Fitting a minibinder to a charged helical surface of a Maf glycosyltransferase domain

A surface that mixes charged and greasy side chains asks two things of a partner: to cover the nonpolar patches and to accommodate the charges around them. The site considered here, on a bacterial glycosyltransferase Maf N-terminal domain-containing protein, sets leucines and alanines among acidic and basic residues, mostly on helices. The binder is a 63-residue helical miniprotein. All structures here are computed, so every effect on binding is a prediction and not a measurement.

Target: MKKKDRIQGKKALFVLGLGLGYQVDALRQRKDGKAKIYAIERYEDVFERAVSTQSWDASIDQDVEFWIGKDLGSVLEHLDEVTKDMAEEDWDIITNQPSIRLDPRYYKTLLRAHRKQRAAKVQADE

Starting binder: MSEEELRDVRDVIRFLLNYFVRKSGRRRRSSRKIRNATVRVVSEAFEIDEKEIRRIIREELAQ

Each candidate is made from, and compared with, the working design, the best so far. Mutated residues are the binder's, and the residues they contact are the target's.

The first candidate is D8E/Y19F/K33Y. D8 forms salt bridges with R42 and R105 and touches L72, Y19 rests on D80 and Q117, and K33 meets Q123. Predicted binding is greatly reduced. No reliable complex emerges, so the contacts cannot show which mutation is responsible.

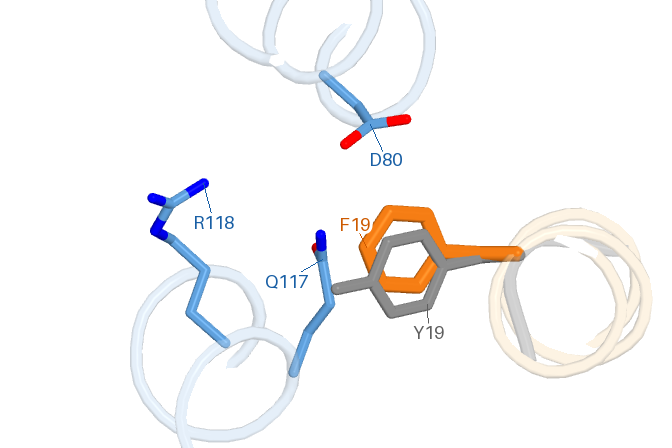
Y19F, overlaid on the earlier pose near D80, Q117 and R118, with the old side chain gray, the new one orange and target residues blue. Each close-up shows one of several predicted models, with close polar atoms joined by dashes; the text follows the consensus of the predictions, so the two can differ.

In D11P/F20W, the aspartate sits near the like-charged D71 and hydrogen-bonds to the backbone of G73 and S74, while F20 covers A120 and V122. Predicted binding is essentially unchanged, and the starting binder stays. P11 touches only D71, W20 extends to Q117, and binder D8 loses its bridge to R105. Less repulsion and a broader ring may offset the lost polar contacts.

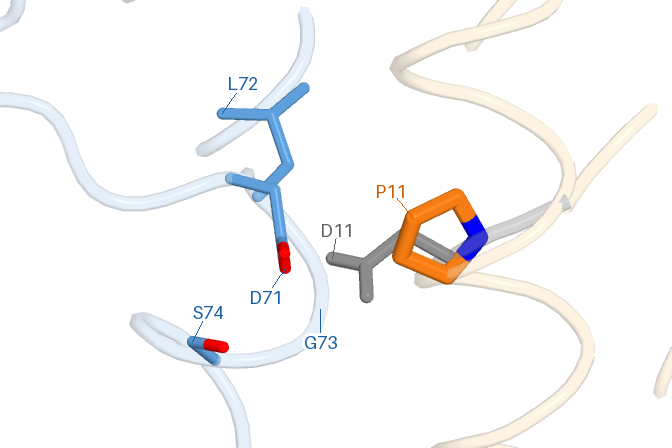
D11P beside target D71, L72, G73 and S74.

D11I/E44R/F46Y changes the same aspartate, along with E44, which pairs with K116, and F46, which lies against L72 and T109. The combination is expected to hurt badly. It has no dependable pose, though an arginine facing K116 is a plausible liability.

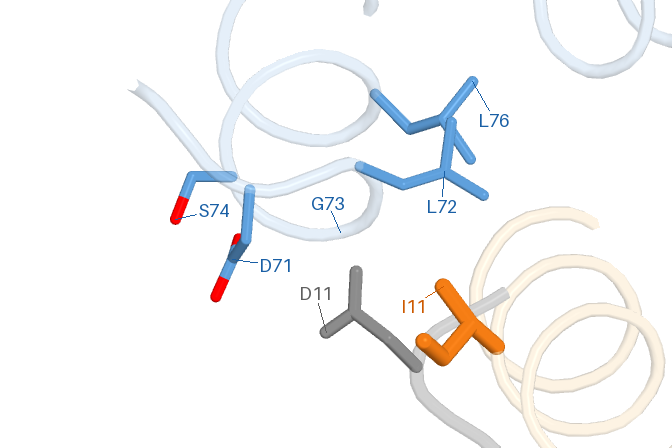
D11I with target D71, L72, G73, S74 and L76.

K23V/A45Q replaces a lysine that grazes A120 and an alanine that nestles against R112 and A113, with a backbone hydrogen bond to R112. Predicted affinity decreases sharply. The complex is too uncertain to interpret, but glutamine may need more room than this close approach allows.

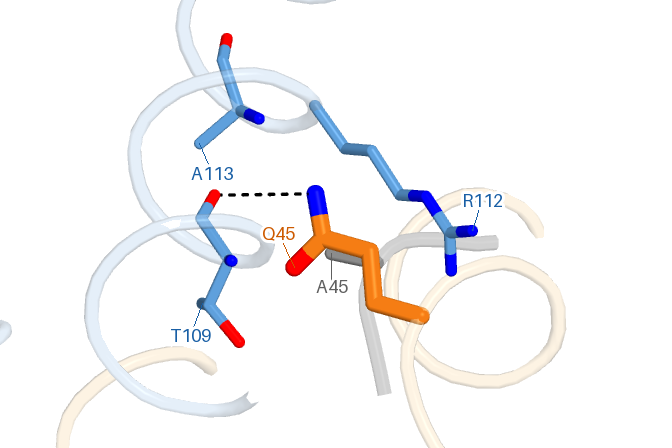
A45Q facing target T109, R112 and A113.

F20H/R22Q alters the ring on A120 and V122 and the arginine that bridges to D80. This pair is computed to be highly unfavorable. No credible arrangement is found, perhaps because a nonpolar contact and a charge pair are weakened together.

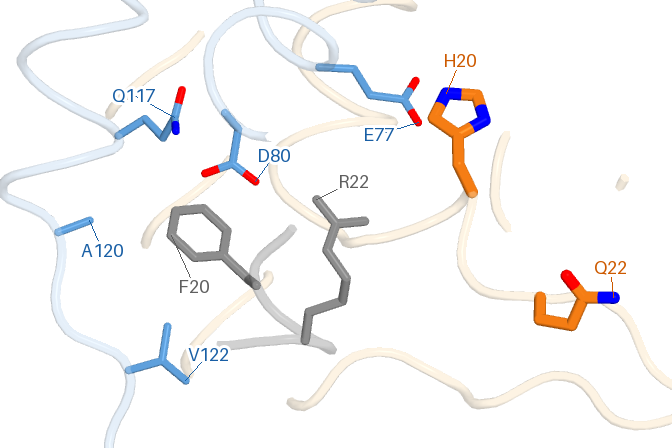
F20H and R22Q, overlaid on the earlier pose near E77, D80, Q117, A120 and V122.

D8A/F15H/E44R involves the acids paired with R42, R105 and K116, plus F15, which spans G73, L76, E77 and Q117. It is predicted to impair binding severely. H15 keeps those neighbors and hydrogen-bonds to Q117, but A8 makes no lasting contact, R44 merely leans on K116, and binder E4 loses its bridge to R105. The lost charge pairs probably outweigh the new bond.

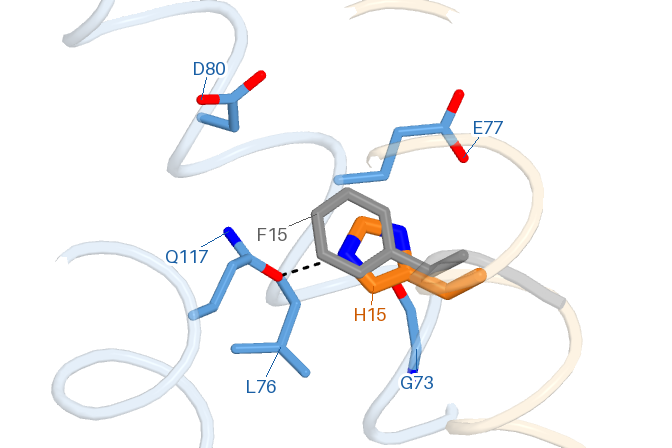
F15H among target G73, L76, E77, D80 and Q117.

In L16E/R40M, the leucine lies against Q117 and the arginine only skims K121. Predicted binding is much reduced. E16 hydrogen-bonds to Q117 and M40 reaches K116, A120 and Q123, yet contacts with R42, D71 and G73 are lost along the binder's first helix. Burying a carboxylate in place of leucine may cost more than its hydrogen bond repays.

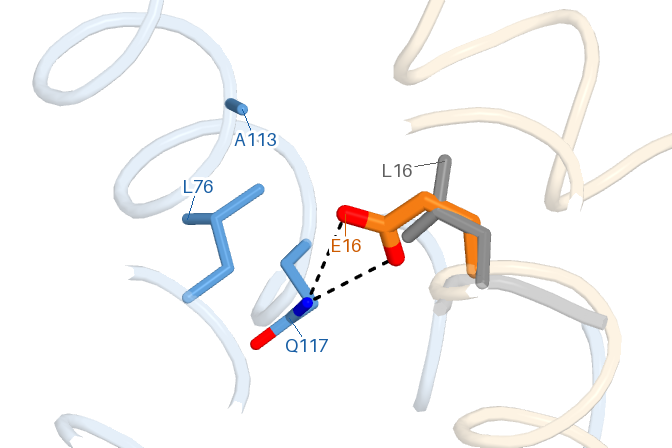
L16E near target L76, A113 and Q117.

D8W/F20V enlarges the residue beside R42, R105 and L72 and shrinks the one over A120 and V122. Together they are expected to hurt greatly. Without a trustworthy pose, crowding at the first position and poor coverage at the second remain conjectures.

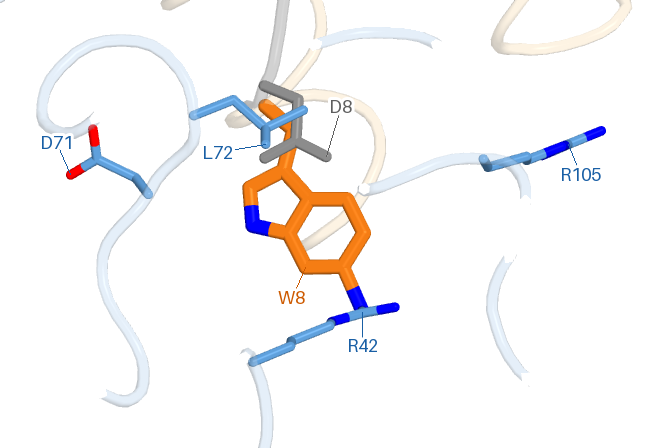
D8W with target R42, D71, L72 and R105.

E5L/F15Y/E44V changes a glutamate that hardly reaches R105, the ring over G73, L76, E77 and Q117, and the acid paired with K116. Predicted binding is improved, and this becomes the working design. Y15 keeps the ring's packing and adds a hydrogen bond to Q117, while L5 lies on R105 and V44 on K116. Binder E47 gains a bridge to R112 as binder R22 loses its bridge to D80. Tyrosine's added bond and nonpolar packing along the basic side chains may both contribute.

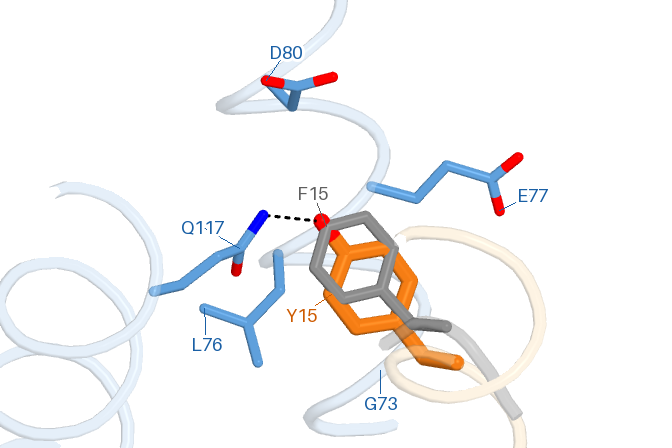
F15Y among target G73, L76, E77, D80 and Q117.

D11S/R40S replaces the acid next to D71, now hydrogen-bonded to the backbone of L72 and G73, and an arginine that brushes K116. Predicted affinity increases, so both serines join the working design. S11 touches D71 and bonds to the G73 backbone, and S40 stays peripheral. Binder R22 and R27 pair with D80 and D125, while binder E47 releases R112. Relief of like-charge repulsion is a likely reason, with serine keeping a backbone bond that proline lacked, though neither mutation is tested alone.

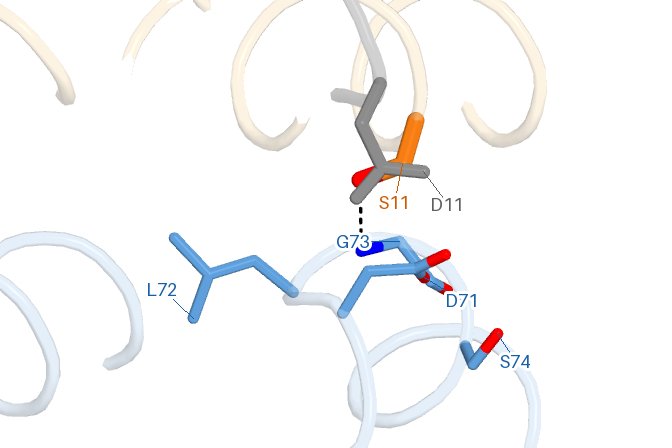
D11S beside target D71, L72, G73 and S74.

D49P/I56V concerns a loop residue and one in the third helix, neither in steady contact with the target. Predicted binding is about the same, and the pair is not kept. The new side chains also stay clear of the target, which probably explains the indifference, although binder R26 and E47 now touch D125 and R112.

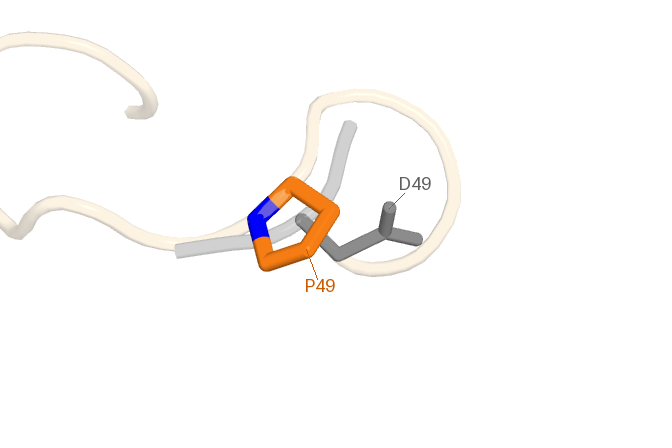
D49P, with no target residue close enough to be drawn.

In E4R/K33M, the glutamate is salt-bridged to R42, and the lysine lightly touches V122 and D125. The change is expected to hurt. R4 puts positive charge against R42 and M33 has no stable partner, so attraction turned to repulsion is the likelier cause.

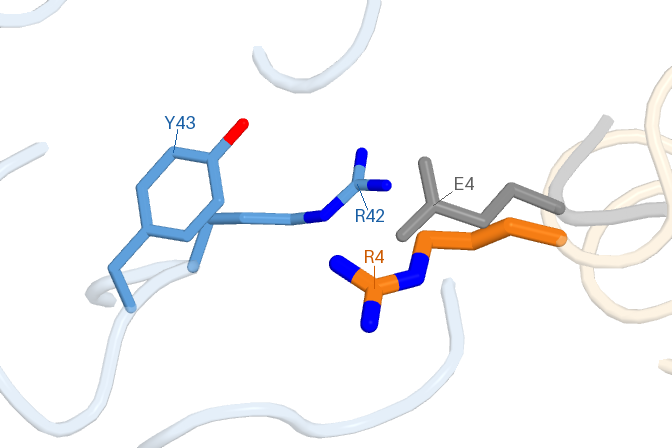
E4R near target R42 and Y43.

Y15E/K33R/V41I changes the tyrosine spanning G73, L76, E77, D80 and Q117, the same marginal lysine, and a valine set against A113, K116 and Q117. Predicted affinity decreases steeply. The binder adopts a different pose, with E15 beside the like-charged D71, I41 shifted toward T109 and R112, and R33 without a steady contact. Losing the central ring probably removes an anchor.

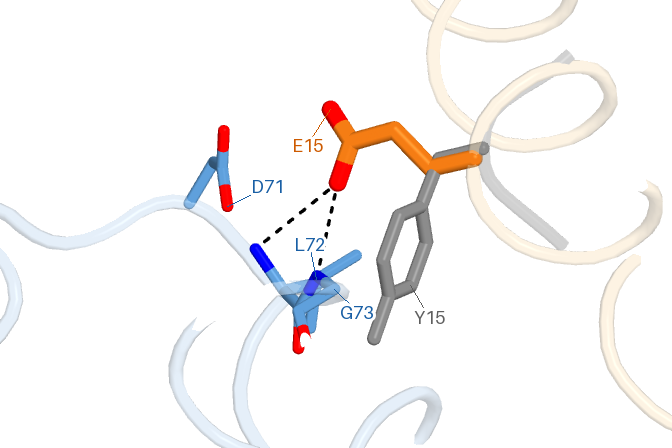
Y15E near target D71, L72 and G73, with the old binder overlaid on the new pose.

S40V/V41L/A45L enlarges S40 at the edge of K116, V41 on A113, K116 and Q117, and A45, which touches R112 and A113 and bonds through its backbone to T109 and R112. The set is computed to be strongly unfavorable. V40 has no steady partner, L41 loses A113, and L45 loses the backbone bonds. Binder Y15 gains a bond to D80, but first-helix packing on L76 and Q117 is partly lost, suggesting that the extra bulk props the binder away.

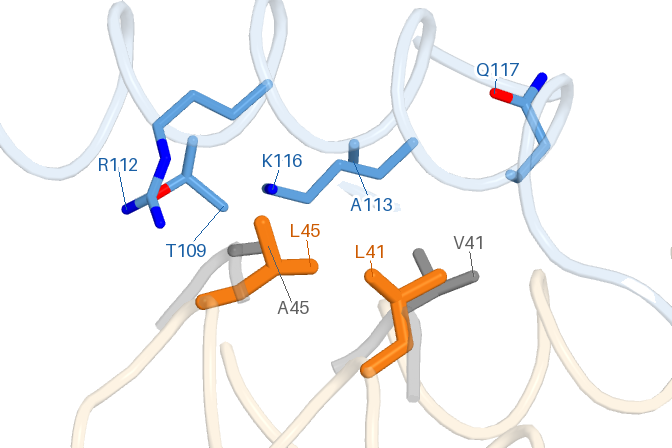
A45L and V41L against target T109, R112, A113, K116 and Q117.

L5F/L16F/Y19W places larger rings where L5 now grazes R105, L16 meets Q117, and Y19 covers D80 and Q117. It is predicted to impair binding. F5 packs on R105, F16 adds A113, and W19 leaves D80 for A120 and K121. Binder E47 regains R112, but binder Y15, F20 and R22 lose G73, V122 and D80, respectively. The new rings seem to displace established contacts.

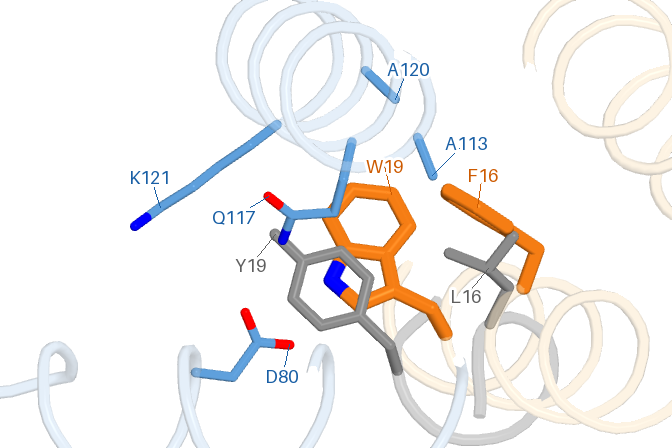
Y19W and L16F with target D80, A113, Q117, A120 and K121.

In R26Q/A37D/F46N, R26 and A37 make only glancing contact with E126 and V122, whereas F46 sits on L72 and T109. Predicted binding is drastically reduced. No convincing complex forms in the model, and stripping the nonpolar cover from L72 is one possible cause.

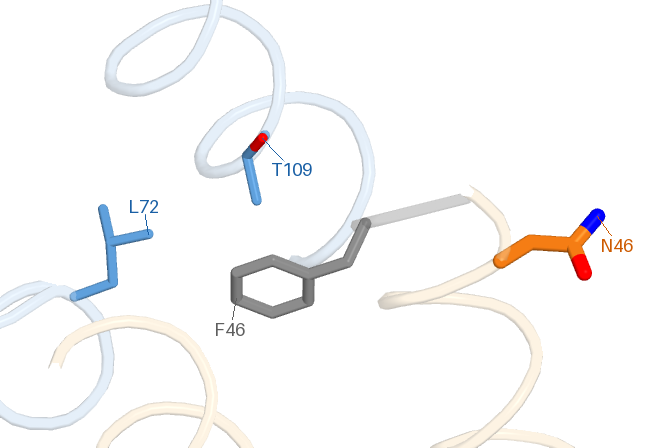
F46N, overlaid on the earlier pose beside target L72 and T109.

F20V/V44Y/A45Q alters the ring on A120 and V122, the valine on K116, and the alanine against R112 and A113. It is expected to hurt considerably. The pose is unresolved, so the contacts offer no explanation, although F20V and A45Q each appeared earlier in similarly poor candidates.

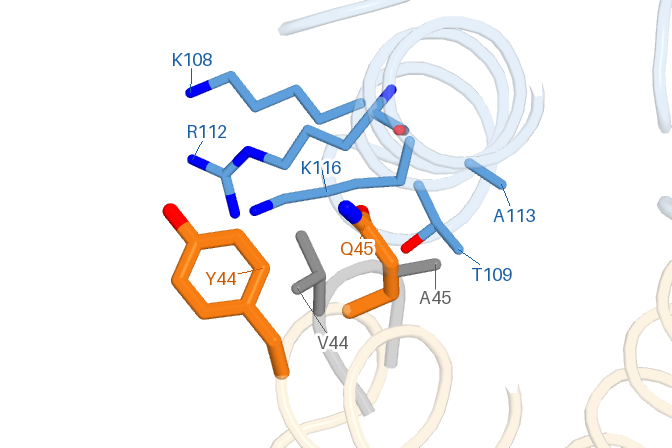
A45Q and V44Y near target K108, T109, R112, A113 and K116.

The best design overall carries E5L/D11S/F15Y/R40S/E44V. Its interface is modeled with confidence, and its predicted binding is improved over the start.

Final binder: MSEELLRDVRSVIRYLLNYFVRKSGRRRRSSRKIRNATVSVVSVAFEIDEKEIRRIIREELAQ

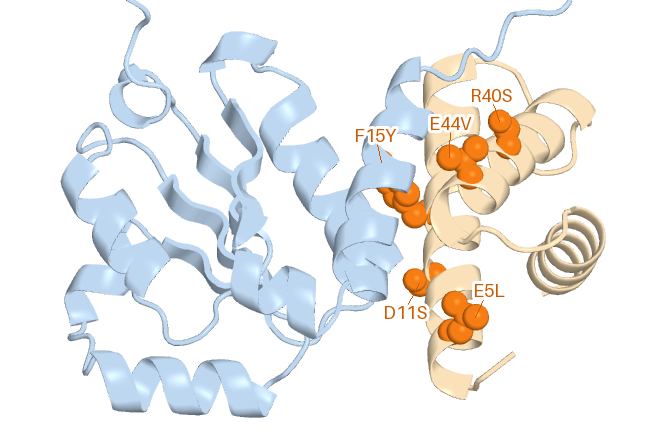
The whole final complex, with the target pale blue, the binder pale orange and the side chains that differ from the start as orange spheres.

Because the mutations come in groups, the preferences of single positions are inferences. The predictions favor a nonpolar core with close-fitting side chains: binder V12 and F46 on target L72, L16 and Y19 on Q117, and a large aromatic at position 20 over A120 and V122. Position 15 suits tyrosine, which covers L76 while hydrogen-bonding to Q117. The binder's second helix approaches target R112, A113 and K116 closely and appears to need compact residues such as V41, V44 and A45.

Around this core, the predictions favor binder E4 opposite target R42, binder R22 and R27 opposite D80 and D125, and small neutral serines at positions 11 and 40. Binder D8 is best retained, since every candidate replacing it fares poorly, even though it finally touches only L72. They disfavor facing a target charge with the same charge, putting acids or small polar groups in place of core side chains, and adding bulk at positions 41 and 45.